Antibody recognition of a helix-and-loop surface on a MutT protein

The surface covered here lies towards the C-terminal end of the target, where two helices and the loops beside them present tyrosine, methionine and lysine side chains next to exposed stretches of backbone. The target is the DNA mismatch repair protein MutT from Thermodesulfobacteriota, and the sequence shown may be only one domain of it. MutT proteins are best known for clearing oxidized nucleotides before they can enter DNA. The binder is an antibody Fv, a VH and a VL domain. Structures and binding outcomes alike are computed from modelled interfaces; none is measured.

Target sequence: MEFHYLARGITYVNGQILLARQRGAINTFLPVGHIRNGESAEAALAREIEEEIGNKVIVKRFIGAVESTWKENELENHEINLVFEFTMPDIDWTTPPCSNENHLEFILAEPTELKKYNLQPYPLVKCIMNWKDNYNCFWGSTINQYT
Starting design: VH: EVQLVQSGAEVKKPGASVKVSCKASGYTFTSHQIYWVRQAPGQGLEWIGEIYINFNVKNFNEKFKSRATLTVDTSTSTAYLELSSLRSEDTAVYYCARENEPHYWGQGTLVTVSS VL: DIQMTQSPSSLSASVGDRVTITCKASQNVDVALAWFQQKPGKAPKGLIYSASTLASGVPSRFSGSGSGTDFTLTISSLQPEDFATYYCQQDLGAPDTFGQGTKVEIK

In silico complex, binder last:
Amino acid sequence: MEFHYLARGITYVNGQILLARQRGAINTFLPVGHIRNGESAEAALAREIEEEIGNKVIVKRFIGAVESTWKENELENHEINLVFEFTMPDIDWTTPPCSNENHLEFILAEPTELKKYNLQPYPLVKCIMNWKDNYNCFWGSTINQYT
Amino acid sequence: EVQLVQSGAEVKKPGASVKVSCKASGYTFTSHQIYWVRQAPGQGLEWIGEIYINFNVKNFNEKFKSRATLTVDTSTSTAYLELSSLRSEDTAVYYCARENEPHYWGQGTLVTVSS
Amino acid sequence: DIQMTQSPSSLSASVGDRVTITCKASQNVDVALAWFQQKPGKAPKGLIYSASTLASGVPSRFSGSGSGTDFTLTISSLQPEDFATYYCQQDLGAPDTFGQGTKVEIK
Repeated sequence: MEFHYLARGITYVNGQILLARQRGAINTFLPVGHIRNGESAEAALAREIEEEIGNKVIVKRFIGAVESTWKENELENHEINLVFEFTMPDIDWTTPPCSNENHLEFILAEPTELKKYNLQPYPLVKCIMNWKDNYNCFWGSTINQYT
Repeated sequence: EVQLVQSGAEVKKPGASVKVSCKASGYTFTSHQIYWVRQAPGQGLEWIGEIYINFNVKNFNEKFKSRATLTVDTSTSTAYLELSSLRSEDTAVYYCARENEPHYWGQGTLVTVSS
Repeated sequence: DIQMTQSPSSLSASVGDRVTITCKASQNVDVALAWFQQKPGKAPKGLIYSASTLASGVPSRFSGSGSGTDFTLTISSLQPEDFATYYCQQDLGAPDTFGQGTKVEIK
């Protein structure tokens, strides 16, 4: 079993949410960073998004967590996603930012489009949609309970 | 305890509109979406649409999109379904429900559409 | 739209029997699957959410399993109050869709 310790970010721009997608993939995901030993989740998120987009990132409040499992080539993967709000004050939001990596693209999605874009892990859709203006942090899970 | 209490039965003529209310209690109203389902006599369950309250985001079954309106009044913790241009085939019990964890359903509202 | 197909459409069983109802999704819904019980003239009642999590107050003889496209509701020892119609629902993607129902009747 592989374990993934992840920070993810949500940013709202003119009522839209920034998503990432590997080109040609069906699934989308929030901007993400793997948290290194000795690194805070906030620092990991800022570092990875700044590397990916090239603009300064300001990480804001923690808004929730989602755990998820999946199988890839018979290997079980388990992830914990710590989710933060962030902003990028120096970016022009009239179009989605360009990725510094050719295999990634960014999408600005209306809240009504999160299901259409197959945002993963899937509990994020409802957590995000029910969270705004709620100061309680959300919790989501894709893990089956056995007994 | 979570409760969803719906408005009473309605009898309508074809071409009219109906507005069904669903008053929620026992939880933070804005923390879960409300969805609407109908069940025609002797038939299964048919999803009409949903509303995410905080963002006012609505999703509809395409069959109803042009005729259904979903609204809420957060001051009274009440959700509404309005269905316009009624036809006899719209005769059904209409339910509101709160999604997960777990699902809770209102008692149902019978809407009868007849000449 | 994600289609949900229940099997069987009806069954007859005796008190004490183990009953299994299946639900198949036309595409992957992960664990976004709920089970409901409906008695005549009553609103549906939530039994299971997230494929396998038992709703509060639901007897432990009810269980759910599966993920992806294939799901099962099991009643380990059928009781007189369990004769009803059972529905599955996916709540991954709008429009949320229900199976056609499975009527469980007393033999």

Numbers run sequentially along each chain as shown, not by an antibody numbering scheme. In the starting design, VH reaches target residues Y12, P111, T112, K126, M129, N130 and K132, mostly through CDR-H2. VL covers target Y122 with D30, A32 and L92, and meets T142 and Q145 through V31 and S52. Each trial edits the current lead, the best design so far, and an edit is carried forward only if the result becomes the new lead.

1. The edit is N54E in VH, in CDR-H2. N54 hydrogen-bonds through its side chain to the backbone of target N130 and K132, and lies against K132. Assessed with N54E, the binder is predicted to underperform the current lead, which stays unchanged. The variant has no reliable modelled pose, so its new contacts cannot be read. A likely reason is that the longer, charged glutamate replaces the short amide that suits this exposed backbone.

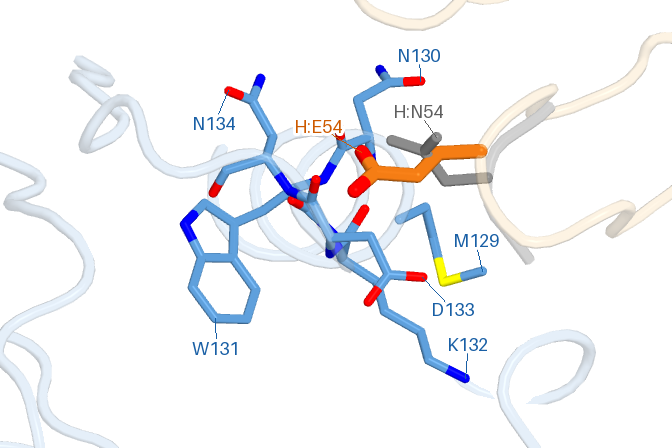
N54E in VH, laid onto the earlier design's pose, near target M129, N130, W131, K132, D133 and N134; the old side chain is gray, the new one orange and the target's residues blue. These views use one predicted model apiece and draw its polar contacts as dashes; a bond that most other predictions lack is treated as absent in the text.

2. Four edits are made together: Y52F and K58R in VH, D91H and A94D in VL. Y52 packs against target K126, M129 and N130; K58 has no lasting contact; D91 makes a backbone hydrogen bond to K126; A94 only grazes K115. When the four are modelled together, the complex with the target is predicted to be destabilized, and none is kept. No dependable pose shows why, and no single edit can be blamed. Losing the acidic side chain of D91 near a lysine may contribute.

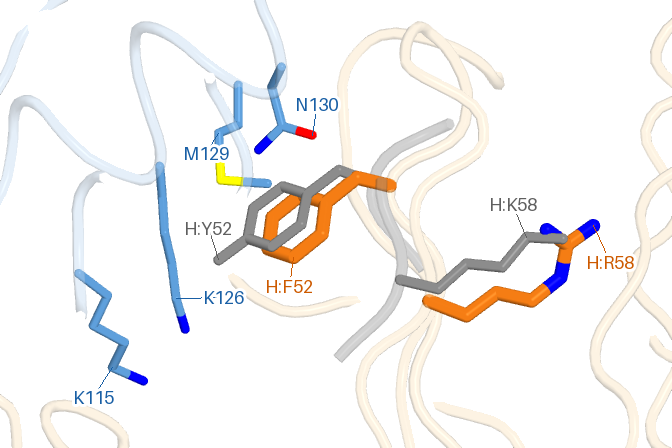
Y52F and K58R in VH, with target K115, K126, M129 and N130.

3. The edit is V57L in VH, towards the end of CDR-H2. V57 sits against target P111, T112 and M129, a largely nonpolar spot. Evaluated with V57L, this binder is predicted to bind more weakly than the current lead, and V57 is retained. The model does not settle on a trustworthy pose for L57. Since leucine is as nonpolar as valine, its extra length is the likelier problem.

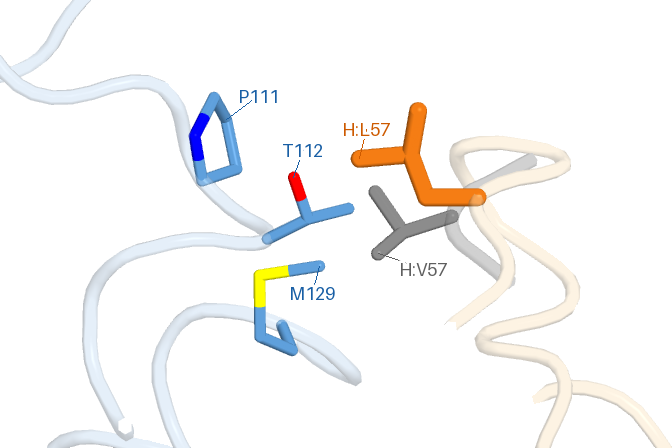
V57L in VH, with target P111, T112 and M129.

4. The edit is L92Y in VL, in CDR-L3. L92 packs against target Y122. Assessed with L92Y, the binder is predicted to outperform the current lead, so it becomes the new lead and Y92 is carried forward. Y92 keeps the contact with Y122 and adds a hydrogen bond to Q120. Elsewhere, VH N54 now bonds to the backbone of W131, VL A32 makes a backbone hydrogen bond to Y122, and VL D91 packs on K126, while VH F55 loses its contact with K132. Tyrosine plausibly helps by joining an aromatic ring to a polar hydroxyl.

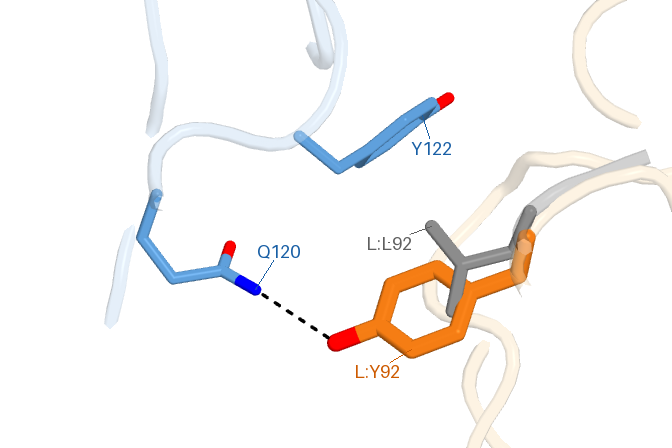
L92Y in VL, with target Q120 and Y122.

5. The edit is N54R in VH, at the CDR-H2 position of trial 1. In the current lead, the N54 side chain hydrogen-bonds to the backbone of target N130 and W131 and rests against K132. When N54R is modelled, the complex with the target is predicted to be strongly destabilized, and N54 stays. No pose is firm enough to describe new contacts. Arginine is much larger than asparagine and brings a positive charge close to K132, which probably repels it.

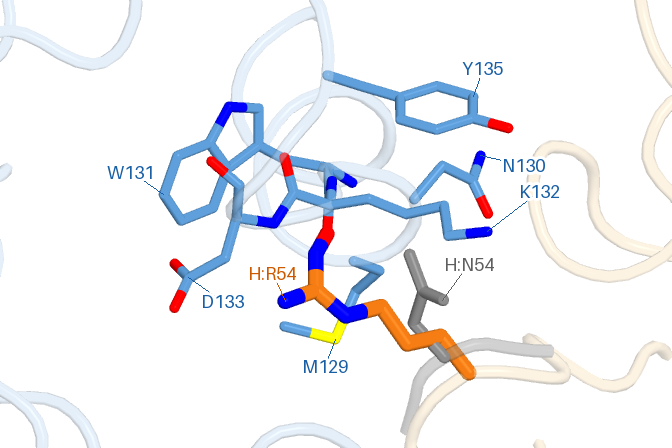
N54R in VH, with target M129, N130, W131, K132, D133 and Y135.

6. The edit is D30G in VL, in CDR-L1. D30 packs against target Y122. Evaluated with D30G, this binder is predicted to bind far more weakly than the current lead, which is kept. G30 hardly meets Y122. The neighbouring V31 gains a backbone hydrogen bond to Y122 and a contact with N144, but gives up its own packing on Y122, and VH N54 loses its bond to W131. Glycine has no side chain with which to cover Y122, although that alone may not explain so large a drop.

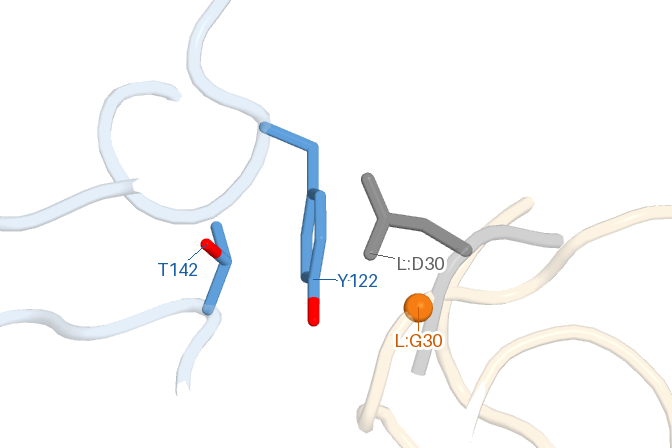
D30G in VL, with target Y122 and T142.

7. The edit is Y52L in VH, in CDR-H2. Y52 lies across target K126, M129 and N130. Assessed with Y52L, the binder is predicted to underperform the current lead by a wide margin, and Y52 remains. The variant's pose is too uncertain to list contacts. Leucine is nonpolar but lacks tyrosine's broad ring and hydroxyl, a probable loss on a surface that mixes methionine with polar and charged groups.

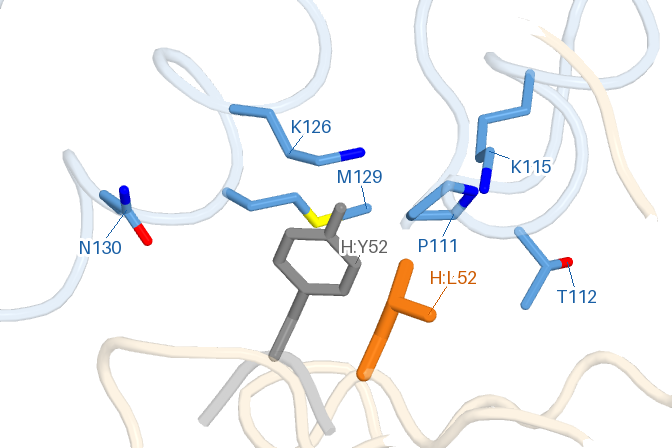
Y52L in VH, with target P111, T112, K115, K126, M129 and N130.

8. The edit is Y92Q in VL, at the CDR-L3 position of trial 4. Y92 hydrogen-bonds to target Q120 and packs on Y122. When Y92Q is modelled, the complex with the target is predicted to be destabilized, and Y92 is kept. Q92 makes only glancing contact with K115, N118, Q120 and Y122. VL S52 gains packing on N144, while A32 loses its backbone hydrogen bond to Y122. Glutamine is polar but has no aromatic ring to set against Y122, which likely matters.

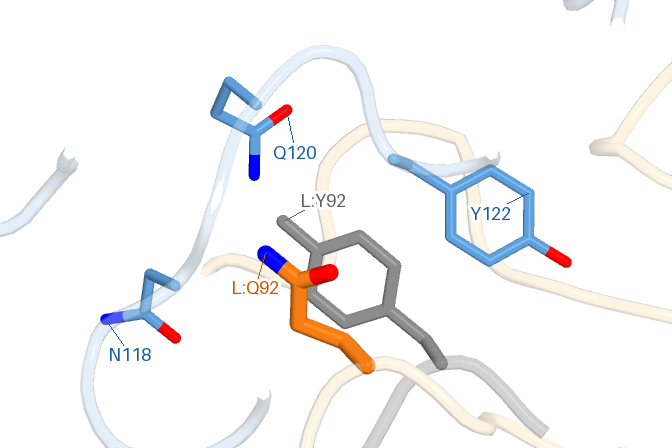
Y92Q in VL, with target N118, Q120 and Y122.

9. The edit is F55W in VH, in CDR-H2. F55 packs against target Y12, P111 and M129. Evaluated with F55W, this binder is predicted to bind about as strongly as the current lead, so the lead is left as it was, with F55. W55 keeps all three contacts, adds packing on K132 and hydrogen-bonds to the backbone of I128. Meanwhile VH N54 loses its bond to W131. The gains and the loss may roughly cancel.

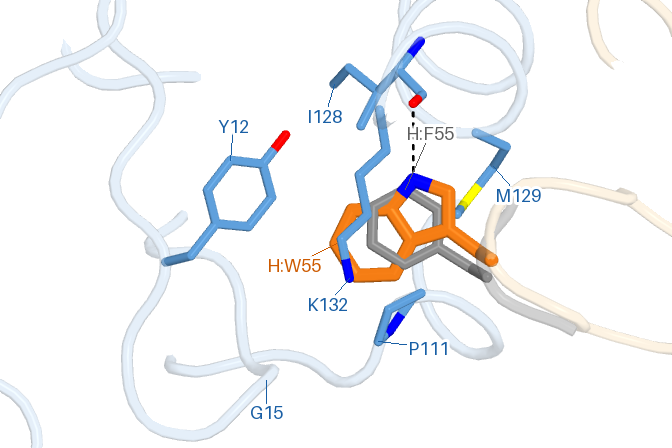
F55W in VH, with target Y12, G15, P111, I128, M129 and K132.

10. Four edits are made together: T28L in VH, and S52M, D91Q and A94Q in VL. T28 packs on target Y135. S52 hydrogen-bonds to N144 and touches Y146. D91 packs on K126 and forms a salt bridge with it, and A94 brushes K115. Assessed with all four, the binder is predicted to underperform the current lead, and none is adopted. L28 has no lasting contact, M52 packs on N144 without the hydrogen bond, and Q91 and Q94 make only fleeting contacts. The edits cannot be separated, though losing the salt bridge at D91 is a plausible part of the cost.

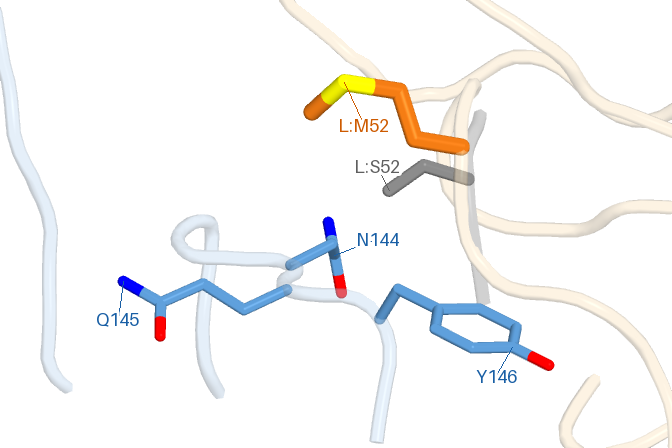
S52M in VL, with target N144, Q145 and Y146.

11. The edit is V31L in VL, in CDR-L1. V31 packs on target Y122 and T142. When V31L is modelled, the complex with the target is predicted to be strongly destabilized, and V31 stays. L31 keeps T142 but loses Y122, and VH N54 loses its bond to the backbone of W131. The extra bulk of leucine seems hard to accommodate between these two target residues.

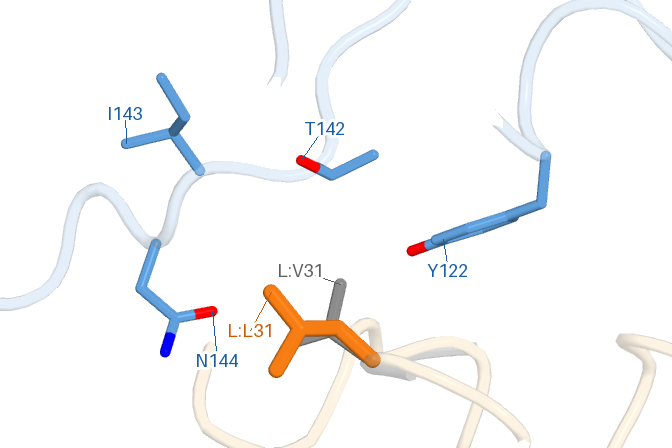
V31L in VL, with target Y122, T142, I143 and N144.

12. The edit is V31S in VL, at the position of trial 11. V31 packs on target Y122 and T142. Evaluated with V31S, this binder is predicted to bind more weakly than the current lead, so V31 is retained. The S31 side chain hydrogen-bonds to the backbone of T142, and VL S52 gains packing on N144, but the packing of residue 31 is lost, as is VH N54's bond to W131. Serine's hydroxyl probably does not make up for its smaller nonpolar surface.

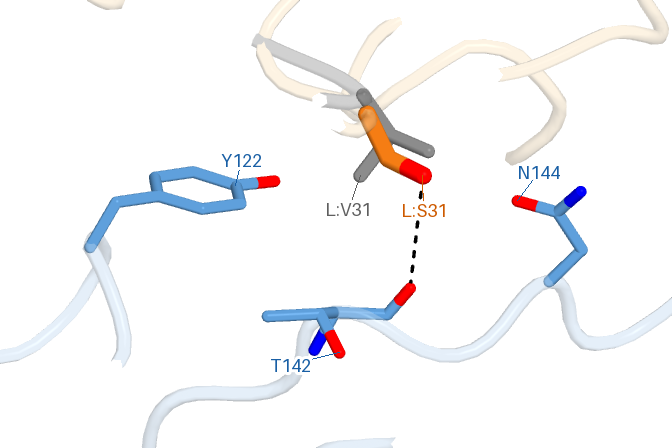
V31S in VL, with target Y122, T142 and N144.

13. The edit is N54F in VH, at the CDR-H2 position of trials 1 and 5. N54 hydrogen-bonds to the backbone of target N130 and W131 and packs on K132. Assessed with N54F, the binder is predicted to underperform the current lead, and N54 is kept. F54 still packs on K132, but both hydrogen bonds are gone. Phenylalanine's side chain cannot form them, which is the likely cost.

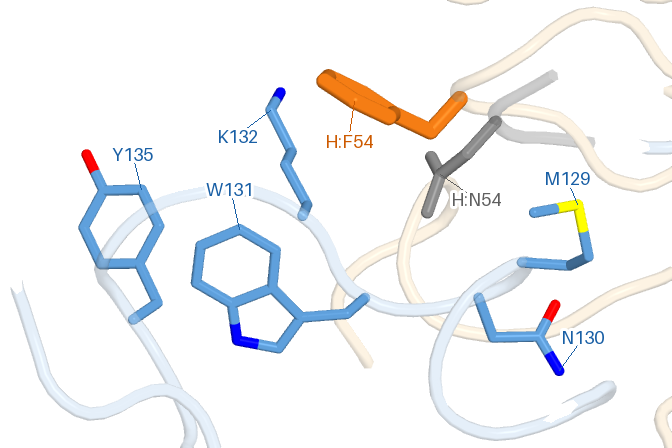
N54F in VH, with target M129, N130, W131, K132 and Y135.

14. Four edits are made together: S31K and F55W in VH, D30Y and Y92W in VL. S31 packs on target Y135; F55 on Y12, P111 and M129; D30 on Y122. Y92 packs on Y122 and hydrogen-bonds to Q120. When the four are modelled together, the complex with the target is predicted to be strongly destabilized, and all are dropped. No credible pose shows the cause. F55W alone is close to neutral in trial 9, so the fault more likely lies with the other edits or with the combination.

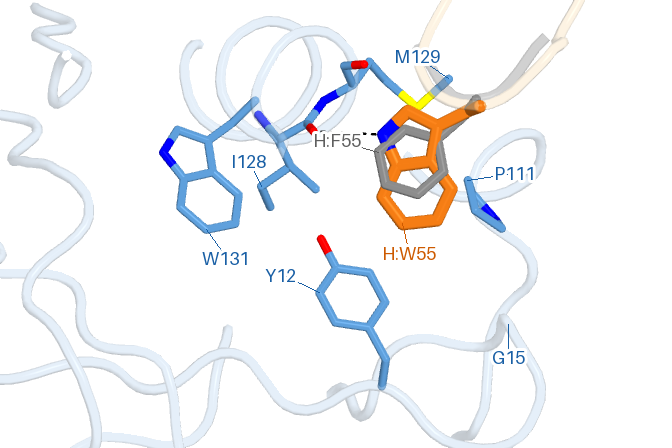
F55W in VH, with target Y12, G15, P111, I128, M129 and W131.

15. The edit is V31T in VL, at the CDR-L1 position of trials 11 and 12. V31 packs on target Y122 and T142. Evaluated with V31T, this binder is predicted to bind more strongly than the current lead; it becomes the new lead, and T31 is carried forward. T31 still packs on T142, and now hydrogen-bonds to Y122 through both backbone and side chain, and to the backbone of T142. VH E99 packs on K126, VL S52 on N144 and VL T53 on Q145. Threonine is close to valine in size yet carries a hydroxyl, a pairing that neither leucine nor serine offers.

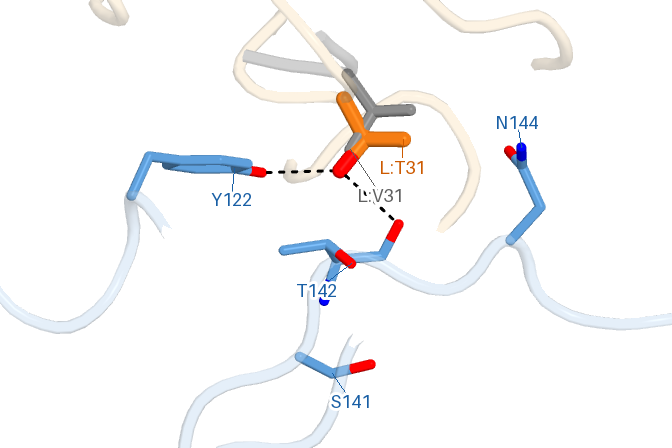
V31T in VL, with target Y122, S141, T142 and N144.

16. Four edits are made together: Q33N, N59H and E101D in VH, and T53S in VL. Q33 hydrogen-bonds to target N130 through backbone and side chain, N59 skims T112, E101 has no lasting contact, and T53 packs on Q145. Assessed with all four, the binder is predicted to outperform the current lead, and all four are carried forward. N33 keeps only the backbone bond. H59 hydrogen-bonds to the backbone of T112 and packs on M129, S53 hydrogen-bonds to Q145, and D101 still touches nothing. VH N54 also bonds to the backbone of K132, and F55 packs on P111. The new polar contacts may help, but the gain belongs to the set and cannot be assigned to one edit.

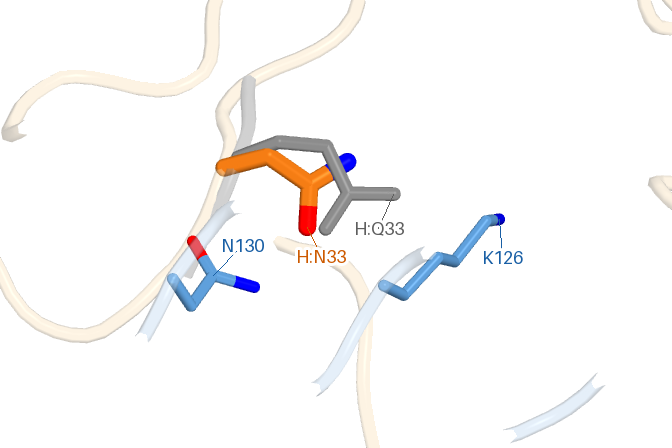
Q33N in VH, with target K126 and N130.

The lead after trial 16 is the best design overall, and is predicted to bind far more strongly than the starting design. It carries L92Y, V31T and T53S in VL, and Q33N, N59H and E101D in VH.

Final design: VH: EVQLVQSGAEVKKPGASVKVSCKASGYTFTSHNIYWVRQAPGQGLEWIGEIYINFNVKHFNEKFKSRATLTVDTSTSTAYLELSSLRSEDTAVYYCARENDPHYWGQGTLVTVSS VL: DIQMTQSPSSLSASVGDRVTITCKASQNVDTALAWFQQKPGKAPKGLIYSASSLASGVPSRFSGSGSGTDFTLTISSLQPEDFATYYCQQDYGAPDTFGQGTKVEIK

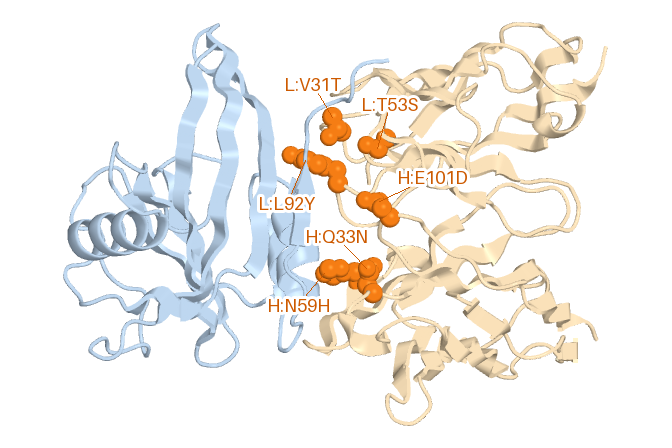
The whole final complex, with the target in pale blue, the binder in pale orange, and the side chains that differ from the start as orange spheres.

What this target wants from a binder, as far as the predictions go, is a close mix of aromatic packing and short polar groups. Around target Y122, they favor tyrosine at VL 92 over leucine or glutamine, and aspartate at VL 30 over glycine. At VL 31 they favor threonine, which pairs modest bulk with a hydroxyl; valine, serine and leucine all rank lower.

In CDR-H2, the predictions favor asparagine at VH 54, facing the backbone of the target's 130–132 stretch. Glutamate, arginine and phenylalanine all do worse there, so larger side chains are best avoided whatever their charge. Tyrosine is preferred to leucine at VH 52, and valine to leucine at VH 57. VH 55 takes phenylalanine or tryptophan about equally well.

Other lessons carry more doubt. An acid at VL 91 suits target K126, but its replacements were tried only alongside other edits. The same limit applies to N33, H59 and D101 in VH and S53 in VL, which are supported only as a group. The final model also pairs VH E99 with K126 and VL D96 with K115; neither position was varied, but keeping acids opposite these lysines is sensible. Overall, the predictions favor keeping the aromatic and acidic contacts in place and adding small hydroxyl or amide groups where target backbone is exposed, and they warn against extra bulk in the tight spots at VH 54, VH 57 and VL 31.